The binder, a nanobody, covers a largely helical surface of phosphoribosyl-ATP pyrophosphatase from Enterobacterales, an enzyme of histidine biosynthesis. Acidic side chains lie alongside aromatic and aliphatic ones here, and the nanobody meets them with CDR3 and parts of CDR2 and the framework. All structures and changes in binding described below come from computation, not experiment.

Target sequence: MLVSIAPDCDNDTLLVLANPIGPTCHKGTSSCFGDTAHQWLFLYQLEQLLAERKSADPETSYTAKLYASGTKRIAQKVGEEGVETALAATVHDRFELTNEASDLMYHLLVLLQDQGLDLTTVIENLRKRHQ

Starting nanobody: QVQLVESGGGLVQAGGSLRLSCAASGSISNIYLMGWYRQAPGKQREVVATSLSSGEIDYADSVKGRFTISRDNDKNTVDLQMNNLKPEDTADYYCRARELDGIVTRAKYWGQGTQVTVSS

Numbering runs sequentially along each chain and follows no antibody scheme. Every replacement is in the binder, and each variant is built on and compared with the current lead, the best design up to that point.

## Variant 1: Asp58Phe

Asp58, in CDR2, rests against target Phe95. From what the model says, Asp58Phe likely has little effect on binding. The new ring lies against the same residue, so an aromatic partner seems to add nothing here. The starting design remains the lead.

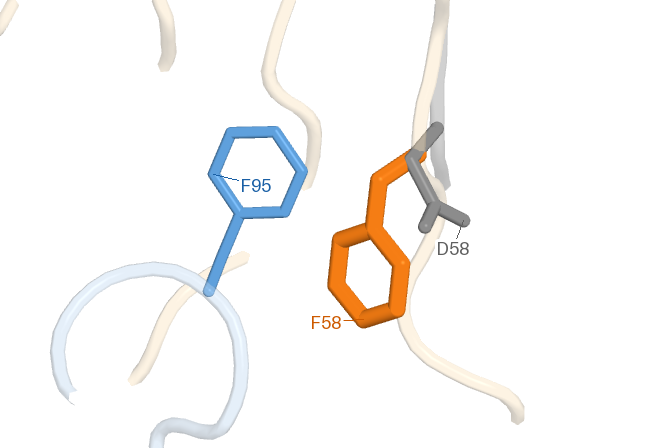
Asp58Phe beside target Phe95, with the old side chain gray, the new one orange and target residues blue. Throughout, dashed lines are the polar contacts of just the one model drawn; a bond that most other predictions lack is treated as absent in the text.

## Variant 2: Gly102Glu

Gly102, in CDR3, has no lasting contact with the target. In the prediction, Gly102Glu appears favorable to binding. The glutamate forms a salt bridge with target Arg53, and binder Asp101 gains a hydrogen bond to the backbone of target Tyr62. Pairing with a charge that glycine cannot reach probably explains the gain. This variant becomes the current lead.

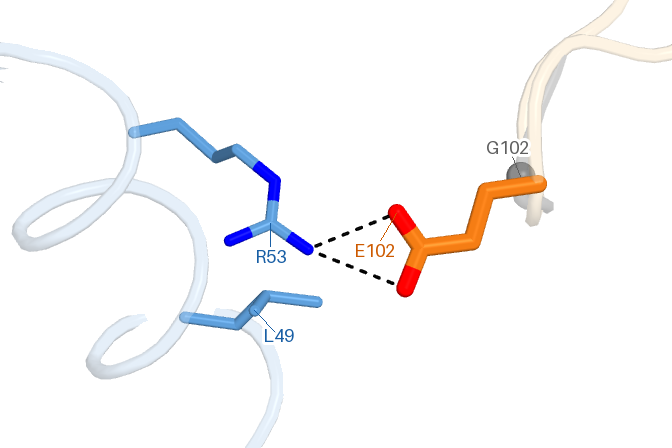
Gly102Glu with target Leu49 and Arg53.

## Variant 3: Asp101Lys

Asp101, in CDR3, lies against target Tyr62 and hydrogen-bonds to its backbone. Asp101Lys shifts predicted binding sharply for the worse. Lysine only grazes Tyr62, and binder Leu33 and Arg98 lose contact with target Phe95 and Asn99, respectively. New hydrogen bonds from binder Glu102 do not compensate. A long, positive side chain may fit poorly here and disturb the loop.

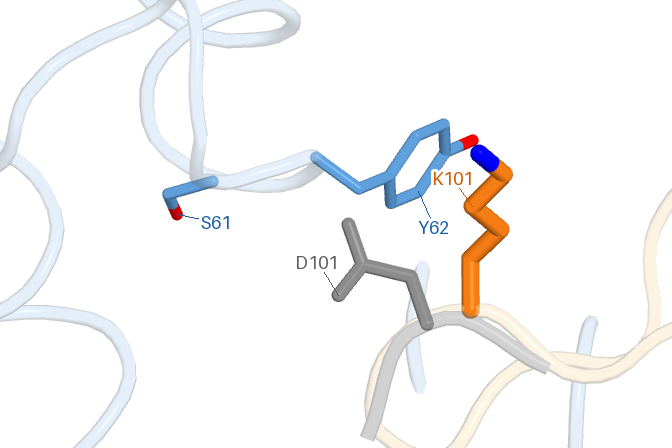
Asp101Lys with target Ser61 and Tyr62.

## Variant 4: Arg98Lys

Arg98, in CDR3, forms salt bridges with target Glu96, Glu100 and Asp103 and touches target Asn99. In a word, the forecast for Arg98Lys is worse, and by a wide margin. The model cannot place this binder reliably, so its contacts are unknown. Charge alone seems insufficient: arginine's broad guanidinium group can span carboxylates in a way that lysine's amine may not.

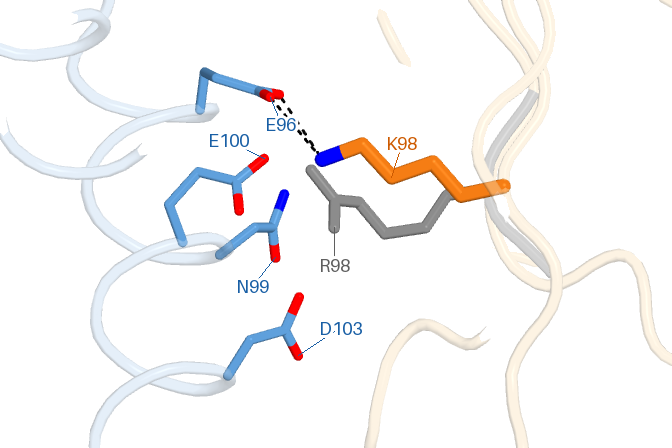
Arg98Lys with target Glu96, Asn99, Glu100 and Asp103.

## Variant 5: Arg98Leu

Leucine now takes the place of the arginine that bridges this acidic cluster. When Arg98Leu enters the current lead, predicted binding declines. Leucine still touches target Asn99 but cannot form salt bridges, a loss apparently not offset by binder Lys108 pairing with target Glu96. The contacts do not settle why leucine costs less than lysine.

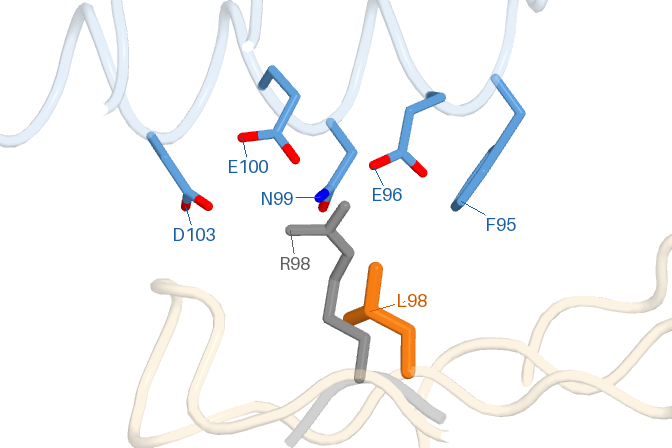
Arg98Leu with target Phe95, Glu96, Asn99, Glu100 and Asp103.

## Variant 6: Leu52Phe + Arg98Val

Leu52, in CDR2, sits against target Phe95, while Arg98 holds the acidic cluster. The model suggests that Leu52Phe + Arg98Val greatly diminishes binding. Phe52 keeps the contact with Phe95, but Val98 makes no consistent contact, and binder Leu33 and Thr50 slip off Phe95. Losing the arginine is a likely cause, though the phenylalanine may contribute.

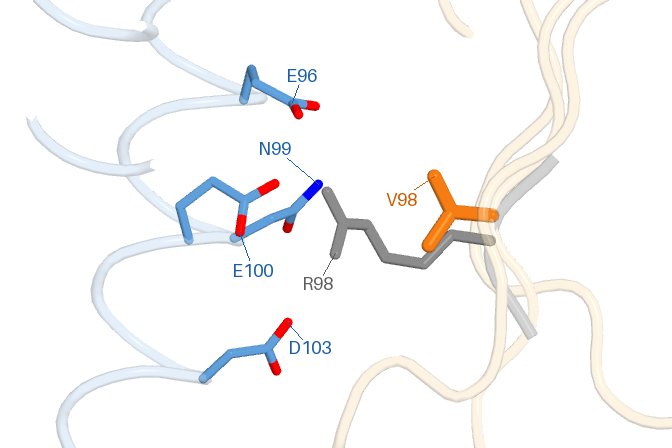
Arg98Val with target Glu96, Asn99, Glu100 and Asp103.

## Variant 7: Arg98His + Glu102Asp

Both old residues make salt bridges, Arg98 with the acidic cluster and Glu102 with target Arg53. As modelled, Arg98His + Glu102Asp seems strongly unfavorable to binding. Asp102 still pairs with Arg53, whereas His98 offers hydrogen bonds to target Glu96 and Asn99 in place of the salt bridges. Histidine, shorter and mostly uncharged, is the likelier culprit, but the two effects are not separated.

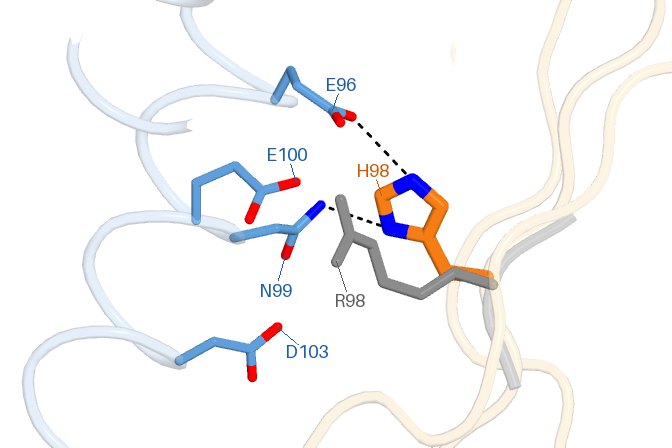
Arg98His with target Glu96, Asn99, Glu100 and Asp103.

## Variant 8: Ile103Val + Lys108Tyr

In CDR3, Ile103 leans on target Tyr106, and Lys108 forms salt bridges with target Glu84 and Glu100. Ile103Val + Lys108Tyr moves computed binding a long way in the unfavorable direction. No dependable binding arrangement emerges. One replacement trims a hydrophobic side chain and the other removes a charge facing acids, so either could be responsible.

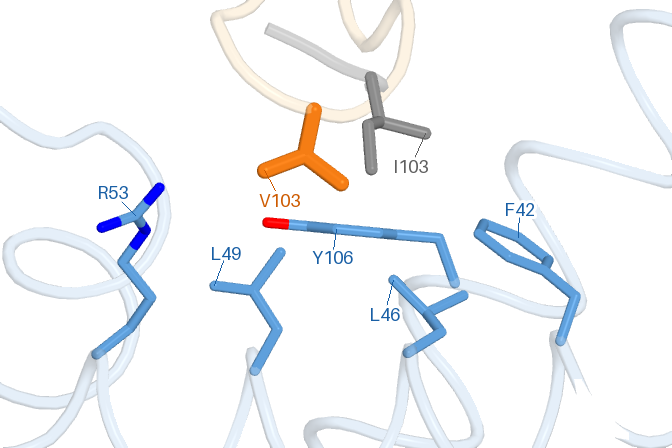
Ile103Val with target Phe42, Leu46, Leu49, Arg53 and Tyr106.

## Variant 9: Leu33Asn + Ile103Trp

Leu33, in CDR1, touches target Phe95, and Ile103 touches target Tyr106. Summed up in a word, the prediction for Leu33Asn + Ile103Trp is better. Asn33 hydrogen-bonds to target Asn99, while Trp103 spreads across target Leu46, Leu49, Leu50, Arg53 and Tyr106. The large indole plausibly covers this mostly hydrophobic patch more fully than isoleucine, though the credit belongs to the pair. Both replacements join the current lead.

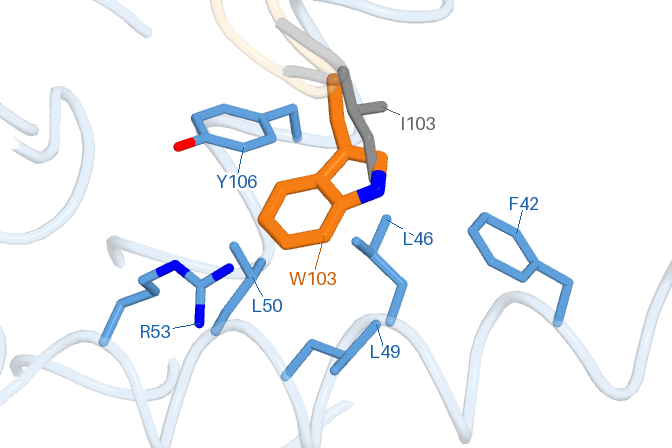
Ile103Trp with target Phe42, Leu46, Leu49, Leu50, Arg53 and Tyr106.

## Variant 10: Asp58Glu + Asp101Val

In this lead, Asp58 touches target Arg94 and Phe95 and forms a salt bridge with Arg94, while Asp101 rests on target Tyr62. With Asp58Glu + Asp101Val introduced, expected binding falls. Both new residues keep those contacts, and binder Glu102 draws closer to target Ser61 and Tyr62. However, binder Asn33 and Arg98 both let go of target Asn99, which may account for the decline.

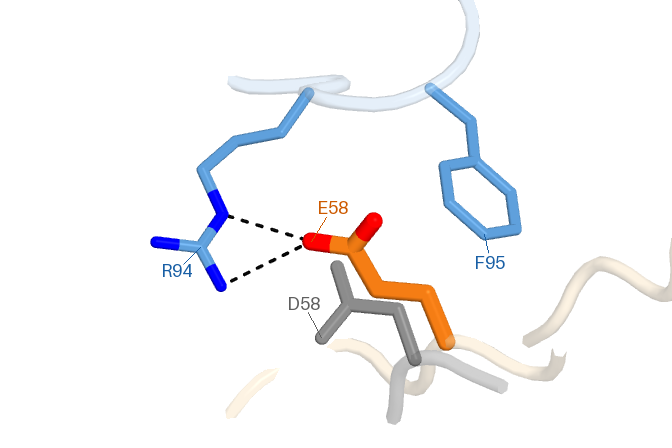
Asp58Glu with target Arg94 and Phe95.

## Variant 11: Asp101Asn + Glu102Leu

Asp101 contacts target Tyr62, and Glu102 pairs with target Arg53. According to the model, Asp101Asn + Glu102Leu likely weakens binding a great deal. Neither new residue holds on to the target, although binder Tyr32 now touches target Asn99. Removing both negative charges, including the partner for Arg53, may release this part of CDR3.

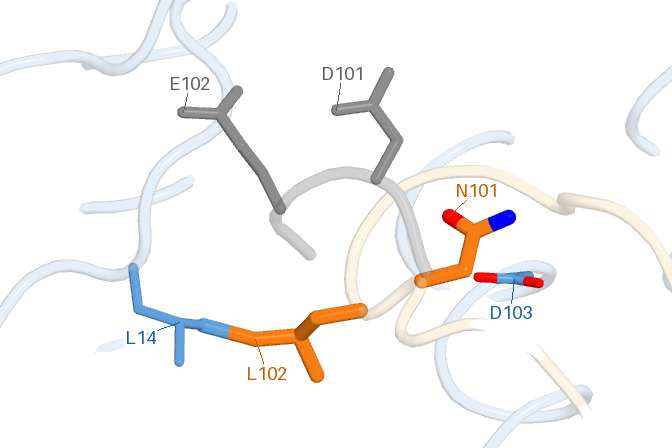
Asp101Asn + Glu102Leu, with the old binder laid onto the new pose and target Leu14 and Asp103 drawn.

## Variant 12: Arg98Glu

Arg98 still bridges target Glu96, Glu100 and Asp103. Reversing its charge with Arg98Glu looks highly unfavorable to predicted binding. Glu98 hydrogen-bonds to target Asn99 but sits close to the like charge of target Glu96, and binder Asn33 loses its own bond to Asn99. Repulsion probably compounds the loss of the salt bridges.

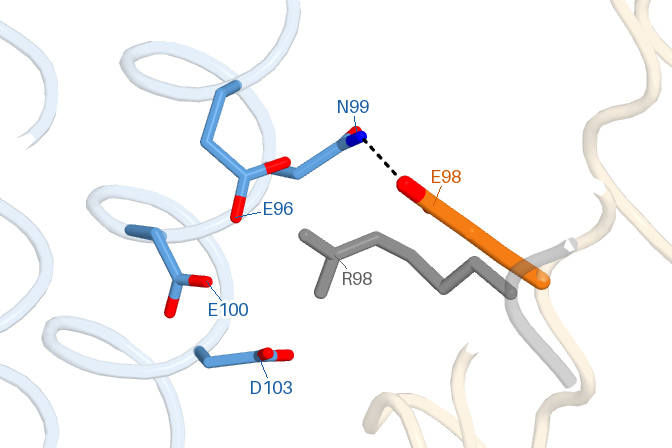
Arg98Glu with target Glu96, Asn99, Glu100 and Asp103.

## Variant 13: Asp101Val + Ala107Gly

Asp101 lies against target Tyr62, while Ala107, also in CDR3, has no persistent target contact. Asp101Val + Ala107Gly shifts modelled binding favorably. Val101 stays on Tyr62, and Gly107 remains out of contact. Binder Glu102 gains hydrogen bonds to target Ser61 and the Tyr62 backbone.

Valine may suit the aromatic ring, and glycine may help the loop settle. Yet Asp101Val also appears in variant 10, which declines, so valine cannot be credited alone. The pair is carried into the current lead.

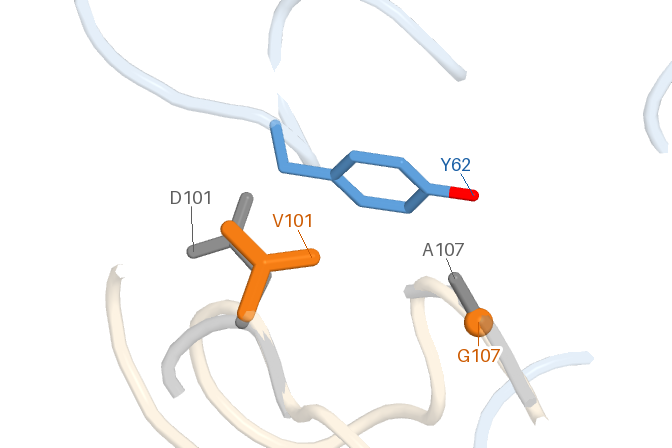
Asp101Val + Ala107Gly with target Tyr62.

## Variant 14: Val101Asp + Glu102Gly

Val101 touches target Tyr62. Glu102 now combines its salt bridge to target Arg53 with hydrogen bonds to target Ser61, Thr63 and the backbone of Tyr62 and Thr63. The short verdict from the model on Val101Asp + Glu102Gly is much worse. Asp101 keeps the Tyr62 contact, but Gly102 retains none of the glutamate's network, and binder Val104 leaves target Asp103. The lost network is the probable cause, in keeping with variant 2.

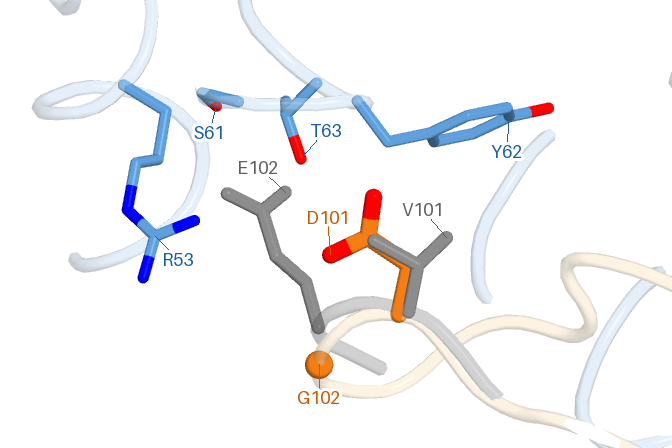
Val101Asp + Glu102Gly with target Arg53, Ser61, Tyr62 and Thr63.

## Variant 15: Asp58Glu

In the current lead, Asp58 no longer makes regular contact with the target. When Asp58Glu is introduced alone, predicted binding holds about steady. The longer side chain reaches target Arg94 and Phe95 and forms a salt bridge with Arg94. The cost of shedding water from these charges may cancel the benefit. The lead keeps Asp58.

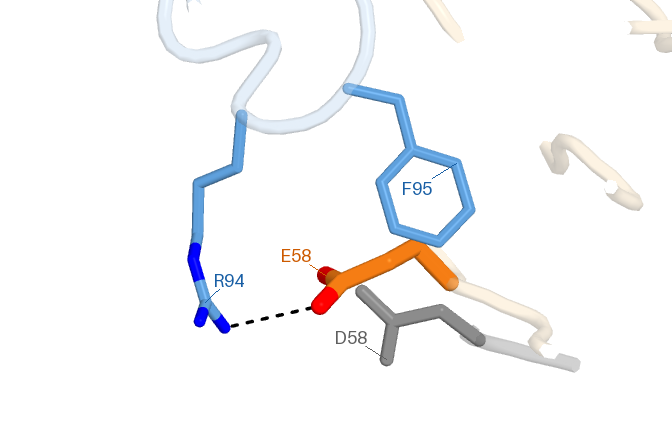
Asp58Glu with target Arg94 and Phe95.

## Variant 16: Val101Tyr + Glu102Tyr

Val101 sits on target Tyr62, and Glu102 links target Arg53 to the stretch from Ser61 to Thr63. From what the model says, Val101Tyr + Glu102Tyr likely reduces binding substantially. Both tyrosines touch Tyr62, and Tyr102 hydrogen-bonds to the backbone of target Thr60. The salt bridge is gone, however, and binder Trp103 also loses contact with Arg53. Aromatic bulk appears a poor substitute for the carboxylate, though the two effects are not separated.

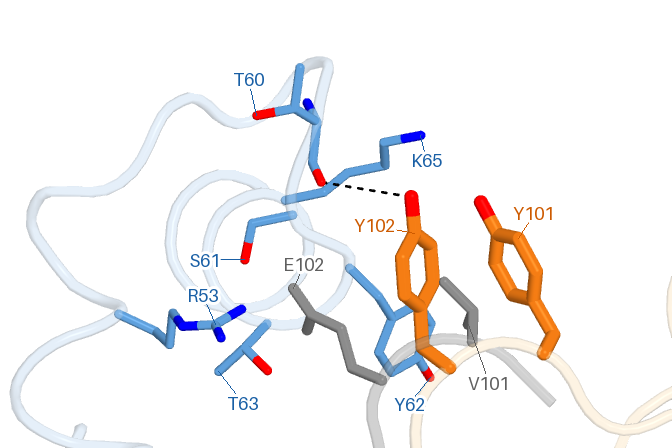
Val101Tyr + Glu102Tyr with target Arg53, Thr60, Ser61, Tyr62, Thr63 and Lys65.

## The final design and what the target favors

Variant 13 is the best design overall, carrying Leu33Asn + Asp101Val + Gly102Glu + Ile103Trp + Ala107Gly. It is predicted to bind far better than the starting nanobody, and the model is confident about its interface.

Final nanobody: QVQLVESGGGLVQAGGSLRLSCAASGSISNIYNMGWYRQAPGKQREVVATSLSSGEIDYADSVKGRFTISRDNDKNTVDLQMNNLKPEDTADYYCRARELVEWVTRGKYWGQGTQVTVSS

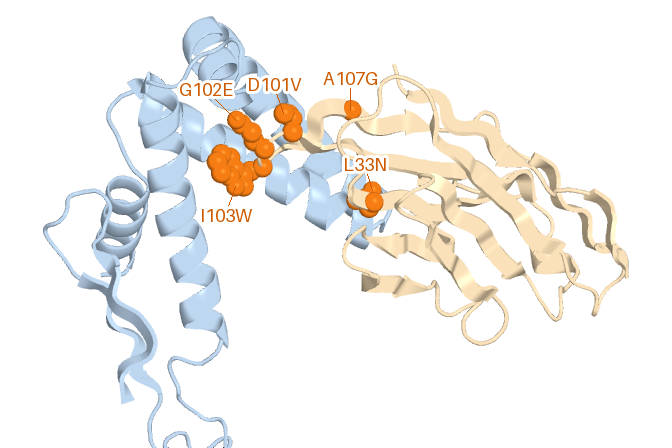
The whole final complex, with the target pale blue, the binder pale orange and the side chains that differ from the start as orange spheres.

The predictions favor a CDR3 that matches the target's charges. The clearest preference is arginine at binder position 98, facing target Glu96, Glu100 and Asp103. Binder Arg96 and Lys108 add salt bridges on this acidic face, and binder Thr105 hydrogen-bonds to target Asp103, though none of these is tested alone. At binder position 102, glutamate is favored, pairing with target Arg53 and bonding to the stretch from Ser61 to Thr63.

With support only from paired replacements, the predictions also favor tryptophan at binder position 103 over the target's leucines and Tyr106, together with Asn33 facing target Asn99. The same caution applies to binder Val101 against target Tyr62, together with Gly107. Binder Thr50 and Leu52 cover target Phe95, while the replacements tried at nearby binder position 58 bring no gain.

The changes to avoid, as modelled, are replacing binder Arg98, even with lysine, putting lysine at position 101, and giving up the negative charge at position 102.